Substitutions in a nanobody modelled against a FeoA family protein

Our target is a FeoA family protein from Thermococcaceae, possibly one domain of it: MERLREALPLSKAREGILRIVHIAQEDVRTLRKLVSMGIMPGRRVEVLHRFPSYVIRVGNTTVALGEEVAGKIYVAAAKGEEET

Our starting binder is this nanobody: QVQLVESGGGSVQAGGSLRLSCAASGNSLSSRAVGWFRQAPGKEREGVAALFSALGSTYYADSVKGRFTVSLDNAKNTVYLQMNSLKPEDTALYYCAASRLWKYGNKLSPSQYDYWGQGTQVTVSA

Here is the predicted structure of the unmutated complex.
Amino acid sequence: MERLREALPLSKAREGILRIVHIAQEDVRTLRKLVSMGIMPGRRVEVLHRFPSYVIRVGNTTVALGEEVAGKIYVAAAKGEEET
Amino acid sequence: QVQLVESGGGSVQAGGSLRLSCAASGNSLSSRAVGWFRQAPGKEREGVAALFSALGSTYYADSVKGRFTVSLDNAKNTVYLQMNSLKPEDTALYYCAASRLWKYGNKLSPSQYDYWGQGTQVTVSA
Repeated sequence: MERLREALPLSKAREGILRIVHIAQEDVRTLRKLVSMGIMPGRRVEVLHRFPSYVIRVGNTTVALGEEVAGKIYVAAAKGEEET
Repeated sequence: QVQLVESGGGSVQAGGSLRLSCAASGNSLSSRAVGWFRQAPGKEREGVAALFSALGSTYYADSVKGRFTVSLDNAKNTVYLQMNSLKPEDTALYYCAASRLWKYGNKLSPSQYDYWGQGTQVTVSA
């Protein structure tokens, strides 16, 4: 049996540290903007706040995202890695 | 949904050139990874070249770097593989592929791709 994937949209994720699994965004301009902010599959992301907008931290960058964009970024728990 | 149709295959002598085309119908290729793969008899399908136009990224297998170039024509929704300095080792059935989602991982891996064409044969004679 293939490993079950427990990814959910960022817009439904709780506050905390997660990892971006995949991105379902199909708008080229939006994709390029996400990349410029360091938002891409495989990156760790910290969800700081979910109201009134989704505020996340990726590396040293803090970004506020709207509902539609956050709904297309899929995340899962950041498993098995500890950082100093 | 994306449907992919390859063309441009054929026979050529070593040192020659061919350009493969992959016309897509349905959703645009500009927002997704697009790759070229090949499979020779008795071998595993291997990634040759890939492009993710929205990200400005291209990827090449070491065996084809400097000889092959992947490109996208957004207006025609068509990806190309320009193959120069062809060798007999390049003989294979060539496939075009496109991703549904932007996933982490090697863009030359077949697991990155969800839509596949039926392939076009390239034969390079010594």

Residues are numbered sequentially along each chain, without an antibody numbering scheme. Every structure and binding effect here is computed rather than measured, and any could be mistaken.

The site on the target includes a strand from Val21 to Ile23, a loop carrying Ala24 and Glu26, a helical face of Val28, Leu31, Arg32 and Val35, and the stretch from Met40 to Gly42. In the binder's CDR1, Ser31 hydrogen-bonds to the backbone of target Glu26, and Arg32 forms a salt bridge with its side chain. In CDR2, Ala54 rests against the helix. In CDR3, Leu101, Trp102 and Tyr104 cover the strand and its surroundings, with Trp102 reaching across to the helix.

Substitutions are always in the binder, and each design is compared with the parent sequence, meaning the best one so far.

Design 1. In our computational screen, Asn27Trp, Ser31Gln and Leu55Phe together are predicted to weaken binding greatly. In the parent, binder Ser31 holds the backbone of target Glu26, while binder Asn27 and Leu55 only graze the target. All three replacements are larger, so crowding is plausible, but there is no reliable model of the complex to check. The parent stays.

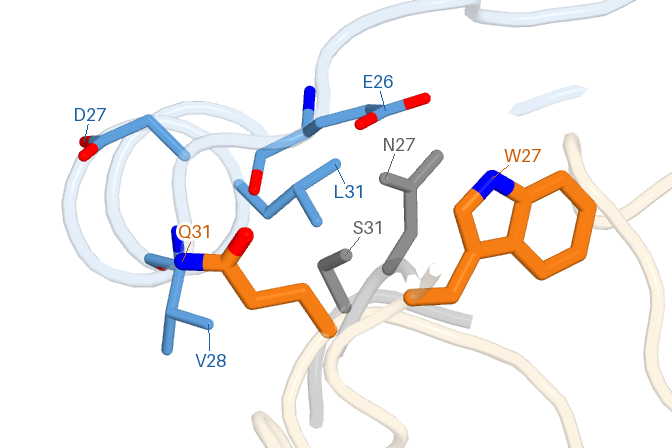
Ser31Gln and Asn27Trp, overlaid on the parent's pose near target Glu26, Asp27, Val28 and Leu31, with old side chains gray, new ones orange and target residues blue. Here and below, any dashes link polar atoms that lie close in one sampled model; some don't hold up in repeat predictions, and the text doesn't count them.

Design 2. Ser31Asn, Ser53Glu and Tyr104Gly, compared with the parent sequence, produce much looser predicted binding. These alter the binder's hydrogen-bonding partner for target Glu26, put an acid near target Arg32, and remove the ring lying on target Pro41 and Gly42. The binder finds no convincing placement, and we cannot separate the three effects.

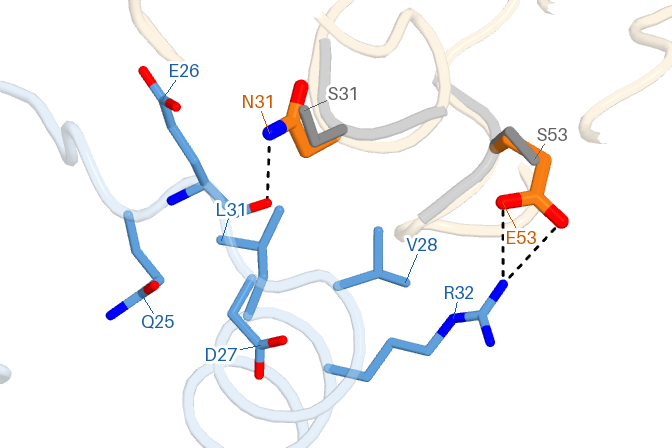
Ser31Asn and Ser53Glu, with target Gln25 to Val28, Leu31 and Arg32.

Design 3. The Ala54Thr variant is predicted to bind far less tightly than the parent, and its position on the target becomes uncertain. Binder Ala54, in CDR2, sits against target Val28 and Leu31, and its backbone hydrogen-bonds to target Arg32. Threonine branches right beside the backbone and adds a hydroxyl, which may fit poorly against this largely nonpolar patch. We keep alanine.

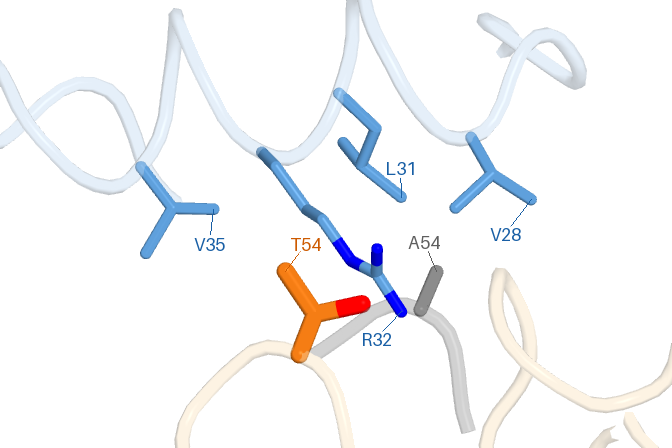
Ala54Thr beside target Val28, Leu31, Arg32 and Val35.

Design 4. Our screen predicts that Ser30Thr, Ala54Leu and Leu55Ile together weaken binding. Binder Leu54 lies against target Leu31 and Arg32, so a larger residue can be accommodated, but alanine's Val28 contact and backbone hydrogen bond are gone. Binder Ile55 meets target Val35, Thr30 only brushes the helix, and CDR3 gains some contact with the strand. Meanwhile, binder Ser31 lets go of target Glu26. The losses apparently outweigh the gains, and the parent stays.

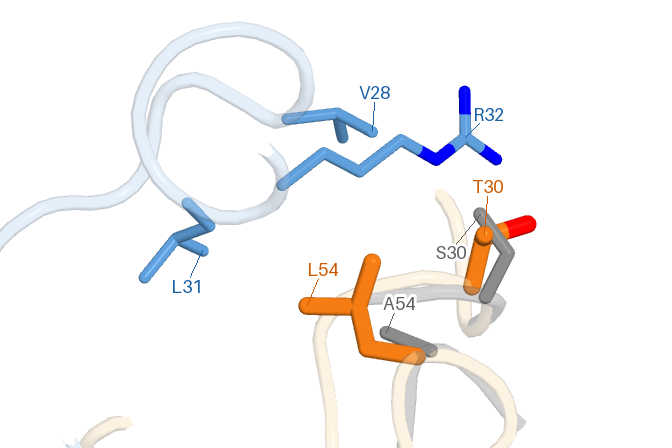
Ala54Leu and Ser30Thr in superimposed models, with target Val28, Leu31 and Arg32.

Design 5. Lys103Ser, set against the parent sequence, gives tighter predicted binding. Both residues only skim target Val21, His22 and Pro41, so local contacts do not explain the gain. Across the interface, binder Ser31 gains a hydrogen bond to target Glu26. Perhaps a small, neutral residue at this CDR3 position lets the binder settle more comfortably. This becomes the parent sequence.

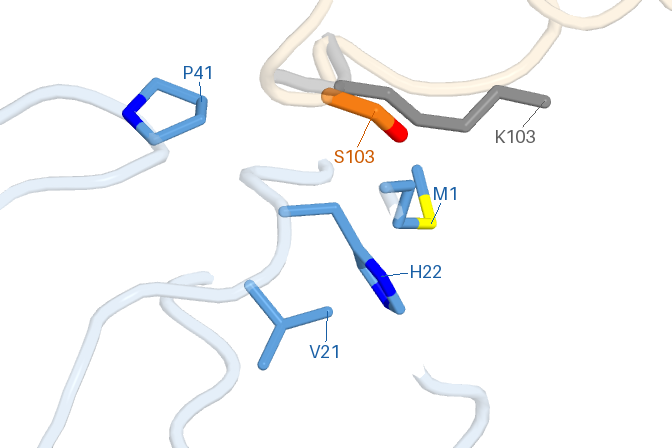
Lys103Ser near target Met1, Val21, His22 and Pro41.

Design 6. The Leu101Tyr variant is expected to bind about as tightly as the parent. Like leucine, the tyrosine lies on target His22 and Ala24, and it also reaches target Leu4. There seems to be room for a ring, though the extra reach brings no clear benefit. Leucine stays in the parent.

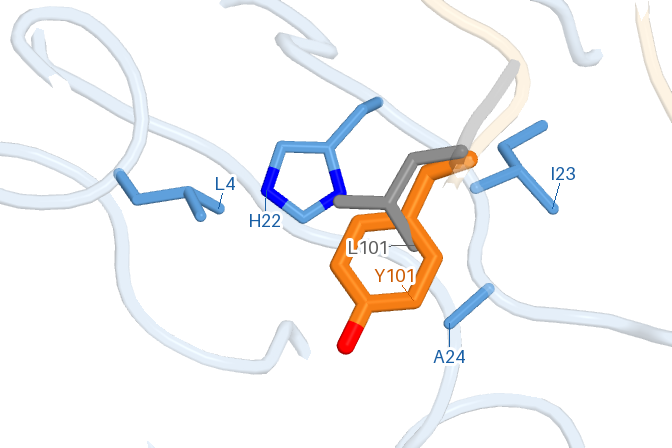
Leu101Tyr with target Leu4, His22, Ile23 and Ala24.

Design 7. Together, Arg32Tyr, Ala54Ser and Ser103Val are predicted to weaken binding sharply. Binder Tyr32 cannot make arginine's salt bridge to target Glu26 and finds no lasting partner. The whole nanobody sits differently, with its Ser54 hydrogen-bonded to target Ser53 and its Val103 against target Met37 and Thr61. The lost charge pair is a reasonable suspect, but it is not tested alone.

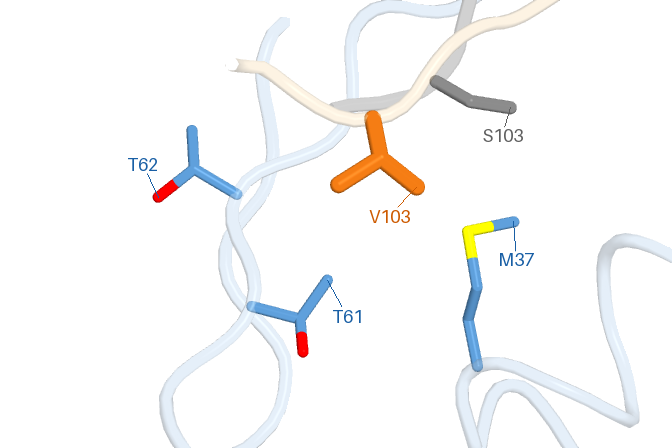
Ser103Val in superimposed models, with target Met37, Thr61 and Thr62.

Design 8. Leu101Asn, compared with the parent, produces looser predicted binding. The asparagine still touches target His22 and Ala24, so the partners are unchanged while the chemistry differs. Since leucine and tyrosine perform alike, we infer that this spot prefers a broad hydrophobic surface to a short polar amide.

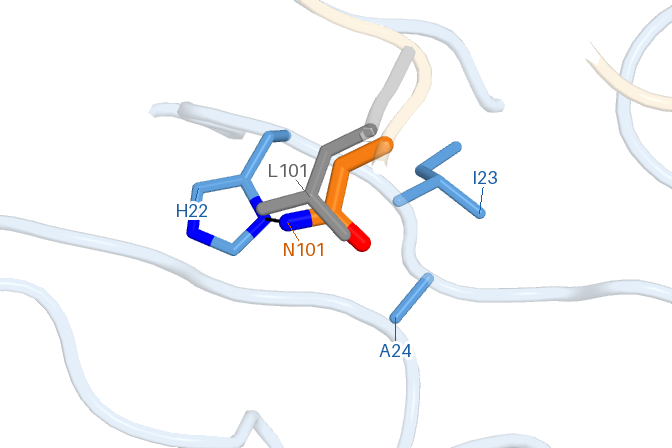
Leu101Asn against target His22, Ile23 and Ala24.

Design 9. The variant carrying Arg32Ile, Ser103Val and Tyr104Leu is predicted to bind much less tightly than the parent. The salt bridge to target Glu26 disappears, and the binder again changes position. Its residue 104 leaves target Pro41 and Gly42 to pair backbones with target Thr62, while its Val103 grazes target Met37 and Thr62. Designs 7 and 9 both remove the arginine and both introduce Val103, so either could drive the shift.

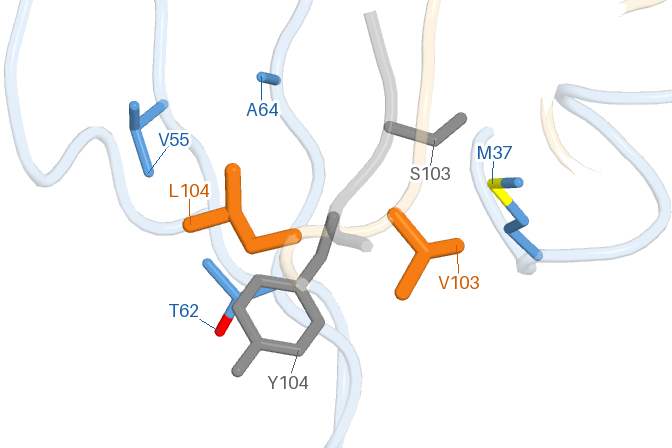
Tyr104Leu and Ser103Val in superimposed models, with target Met37, Val55, Thr62 and Ala64.

Design 10. In our screen, Ser103Asp is predicted to weaken binding greatly. Aspartate presses on target His22, which serine only brushes, and binder Ser31 loses its hydrogen bond to target Glu26. Both lysine and aspartate now trail serine, suggesting that charge, extra size or both are unwelcome here. Serine stays.

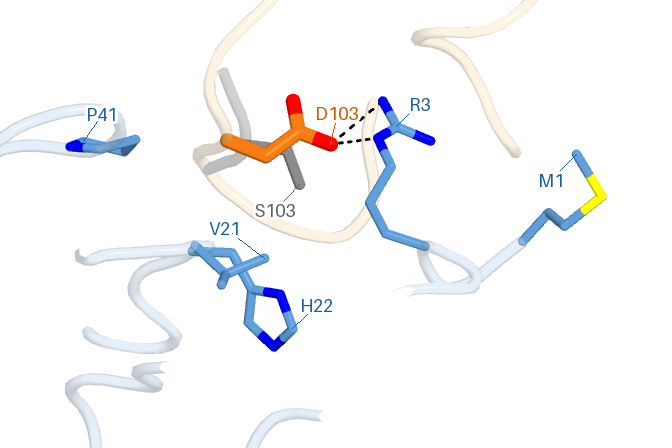
Ser103Asp near target Arg3, Val21, His22 and Pro41.

Design 11. Ser31Thr, Phe52Ile and Leu101Tyr, compared with the parent sequence, produce tighter predicted binding. Binder Thr31 keeps the hydrogen bond to target Glu26 and, with its extra methyl group, also meets target Val28 and Leu31. Binder Tyr101 covers target His22 and Ala24 as leucine does, and position 52 makes no lasting contact before or after. Elsewhere, binder Tyr104 pairs backbones with target Val21, and binder Leu55 reaches target Met40. In exchange, binder Ala54 loses target Val28 and Arg32, and binder Trp102 loses its side-chain contact with target Ile23. Threonine is an appealing explanation, but it is not isolated. All three substitutions enter the parent.

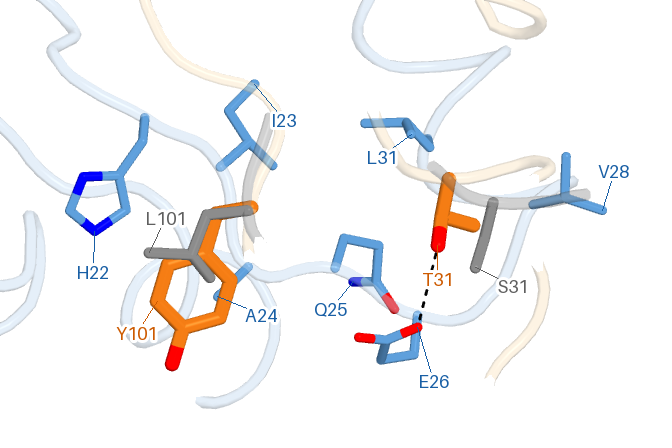
Ser31Thr and Leu101Tyr along target His22 to Glu26, Val28 and Leu31.

Design 12. The variant with Ala54Ser, Tyr101Phe and Tyr104Leu is expected to bind far less tightly than the parent. It adds a hydroxyl beside target Leu31, removes one near target His22 and Ala24, and replaces the ring lying on target Arg19, Pro41 and Gly42. No dependable arrangement of the complex emerges, so the cause remains open.

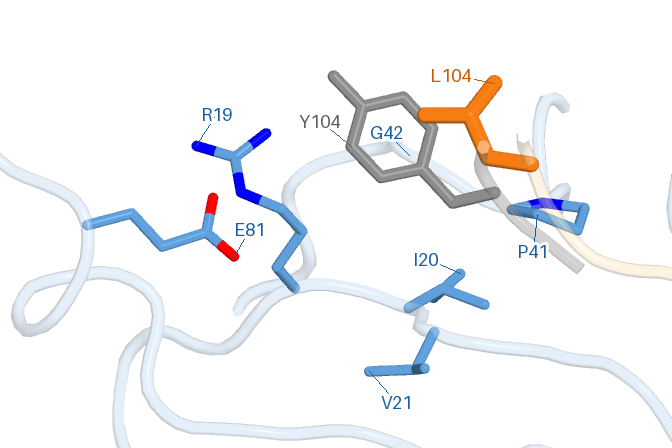
Tyr104Leu near target Arg19, Val21, Pro41 and Gly42.

Design 13. Ser57Ala is predicted to leave binding essentially unchanged. Neither residue at this CDR2 position has a persistent contact with the target, so the hydroxyl probably contributes little. The parent keeps serine.

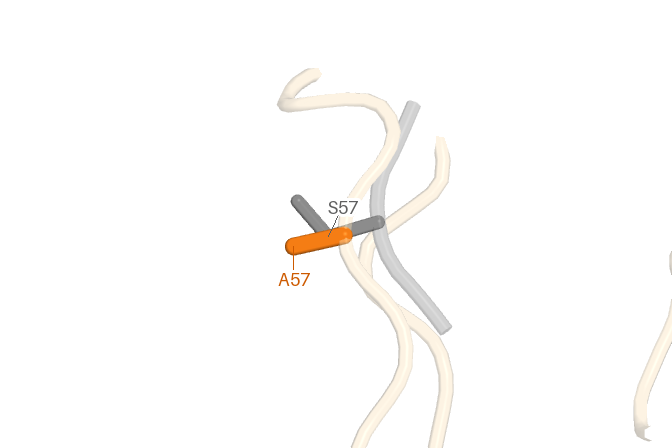
Ser57Ala, with no target residue close enough to draw.

Design 14. Ala54Ser, Trp102Val and Tyr104Val, set against the parent, give much looser predicted binding. Binder Ser54 still touches target Leu31, and CDR3 keeps its backbone hydrogen bonds to target Val21 and Ile23. But where tryptophan spans target Leu31, Val35, Met40 and Pro41, valine reaches only the proline. Binder Val104 gives up target Arg19 and Gly42, and binder Thr31 loses its hydrogen bond to target Glu26. New contacts from binder Ser30, Leu55 and Ser103 do not compensate. Uncovering the hydrophobic patch is a likely cost, although the substitutions come together.

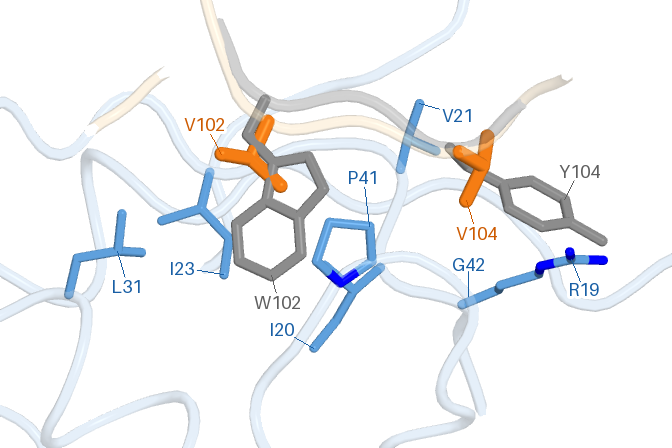
Trp102Val and Tyr104Val with target Arg19, Val21, Ile23, Leu31, Pro41 and Gly42.

Design 15. The Ser103Met variant is predicted to bind much less tightly than the parent. Methionine extends to target Arg3 and His22, yet binder Thr31 loses its hydrogen bond to target Glu26, echoing the aspartate result. Methionine is uncharged, so size looks like the common factor: a longer side chain here may nudge the binder out of its preferred seat.

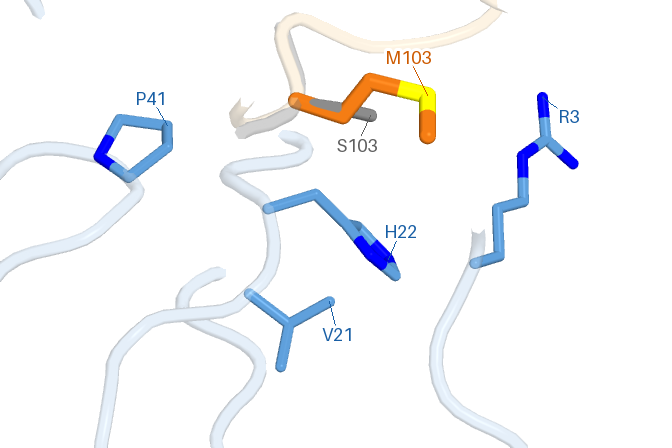
Ser103Met beside target Arg3, Val21, His22 and Pro41.

Design 16. Our screen predicts that Tyr104Ala leaves binding about the same. Alanine loses the contacts with target Arg19 and Gly42, but still touches target Pro41 and keeps the backbone hydrogen bond to target Val21. The ring therefore seems dispensable, which cautions us against blaming its loss for the earlier combinations. Tyrosine remains in the parent.

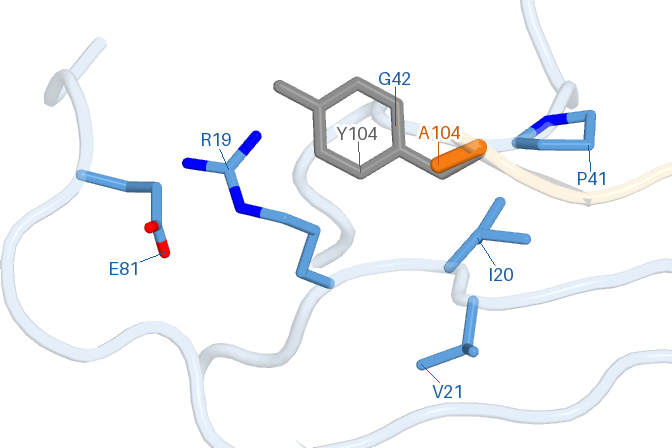
Tyr104Ala near target Arg19, Val21, Pro41 and Gly42.

Design 17. Leu55Asp, Trp102Val and Tyr104Lys, compared with the parent sequence, produce far looser predicted binding, with no trustworthy model of the complex. An acid replaces the leucine on target Met40, the tryptophan's broad hydrophobic surface is removed, and a positive charge replaces the ring beside target Arg19. Each could be unfavorable, and we cannot divide the loss among them.

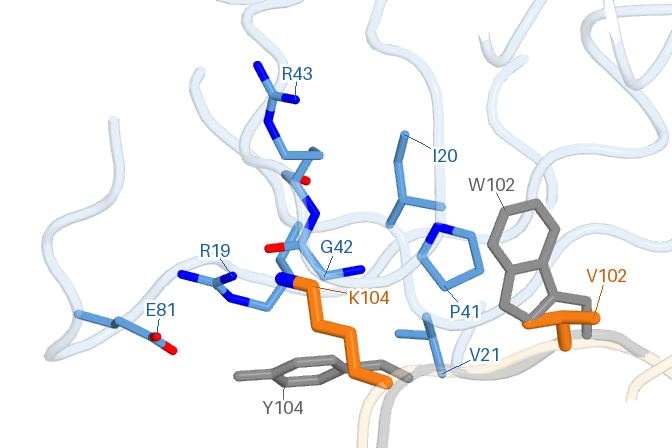
Trp102Val and Tyr104Lys, overlaid on the parent's pose near target Arg19, Val21, Pro41, Gly42 and Arg43.

Design 18. The Leu55Tyr variant is expected to bind about as tightly as the parent. Tyrosine keeps leucine's contact with target Met40 and adds target Val35, while binder Ser30 comes against target Val28. This CDR2 position appears to accept an aromatic residue without rewarding it, and leucine stays.

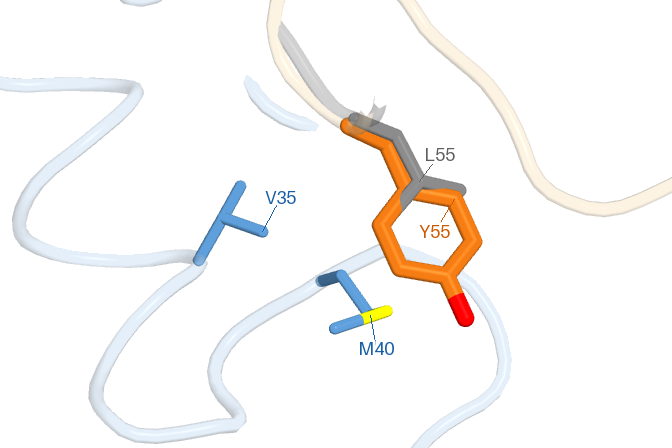
Leu55Tyr with target Val35 and Met40.

Design 19. In our computational screen, Ala33Pro is predicted to strengthen binding. Neither residue makes a lasting target contact, so the effect is presumably indirect. Proline restricts the backbone and may steady CDR1 just after the binder's salt-bridging Arg32. Binder Thr31 moves its hydrogen bond from target Glu26 to the backbone of target Gln25. Binder Ala54 leaves target Leu31 but recovers target Val28 and its hydrogen bond to target Arg32, while binder Leu55 leaves target Met40. We carry the proline forward.

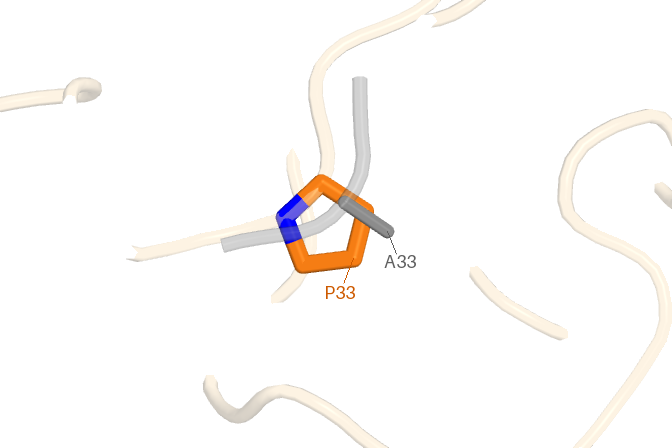
Ala33Pro, with no target residue near enough to show.

That gives us the best design overall, carrying Ser31Thr, Ala33Pro, Phe52Ile, Leu101Tyr and Lys103Ser. Its interface is modelled with confidence, and it is predicted to bind much more tightly than the starting nanobody.

Its sequence is: QVQLVESGGGSVQAGGSLRLSCAASGNSLSTRPVGWFRQAPGKEREGVAALISALGSTYYADSVKGRFTVSLDNAKNTVYLQMNSLKPEDTALYYCAASRYWSYGNKLSPSQYDYWGQGTQVTVSA

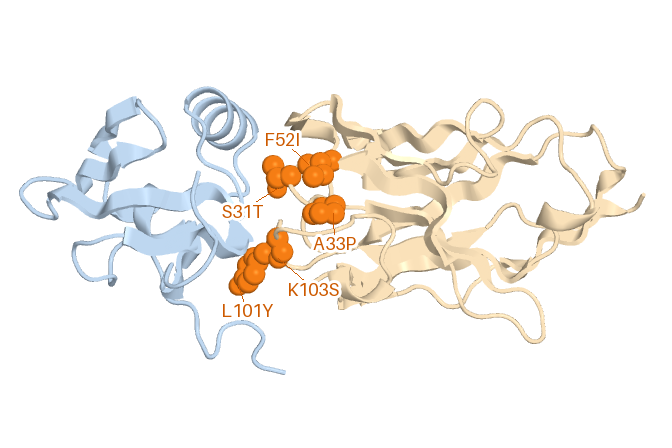
The whole final complex, with the target pale blue, the binder pale orange and side chains that differ from the start as orange spheres.

So what does this target want from a binder? In CDR3, the predictions favor backbone pairing with target Val21 and Ile23, and a large hydrophobic residue, Trp102, covering target Ile23, Leu31, Val35, Met40 and Pro41. Binder position 101 does well with leucine or tyrosine over target His22 and Ala24, and less well with asparagine. Position 103 favors a small, neutral serine over lysine, aspartate or methionine, while position 104 can manage with alanine.

In CDR1, they favor binder Thr31, which offers a hydroxyl to the target's loop and a methyl group to its helix, then Arg32 opposite target Glu26, then proline at 33. In CDR2, they favor alanine at binder position 54, close against the helix, and leucine or tyrosine at 55, near target Val35. The evidence for binder Thr31, Arg32 and Trp102 is less direct, since each changes only alongside other residues, and the role of Ile52 is unresolved.

The predictions argue against threonine at binder position 54, a short polar residue at 101 and bulk at 103, and they give reason to be wary of removing the salt bridge or the tryptophan. Above all, they favor side chains that preserve the fit of all three loops together, since touching more of the target does not by itself improve predicted binding.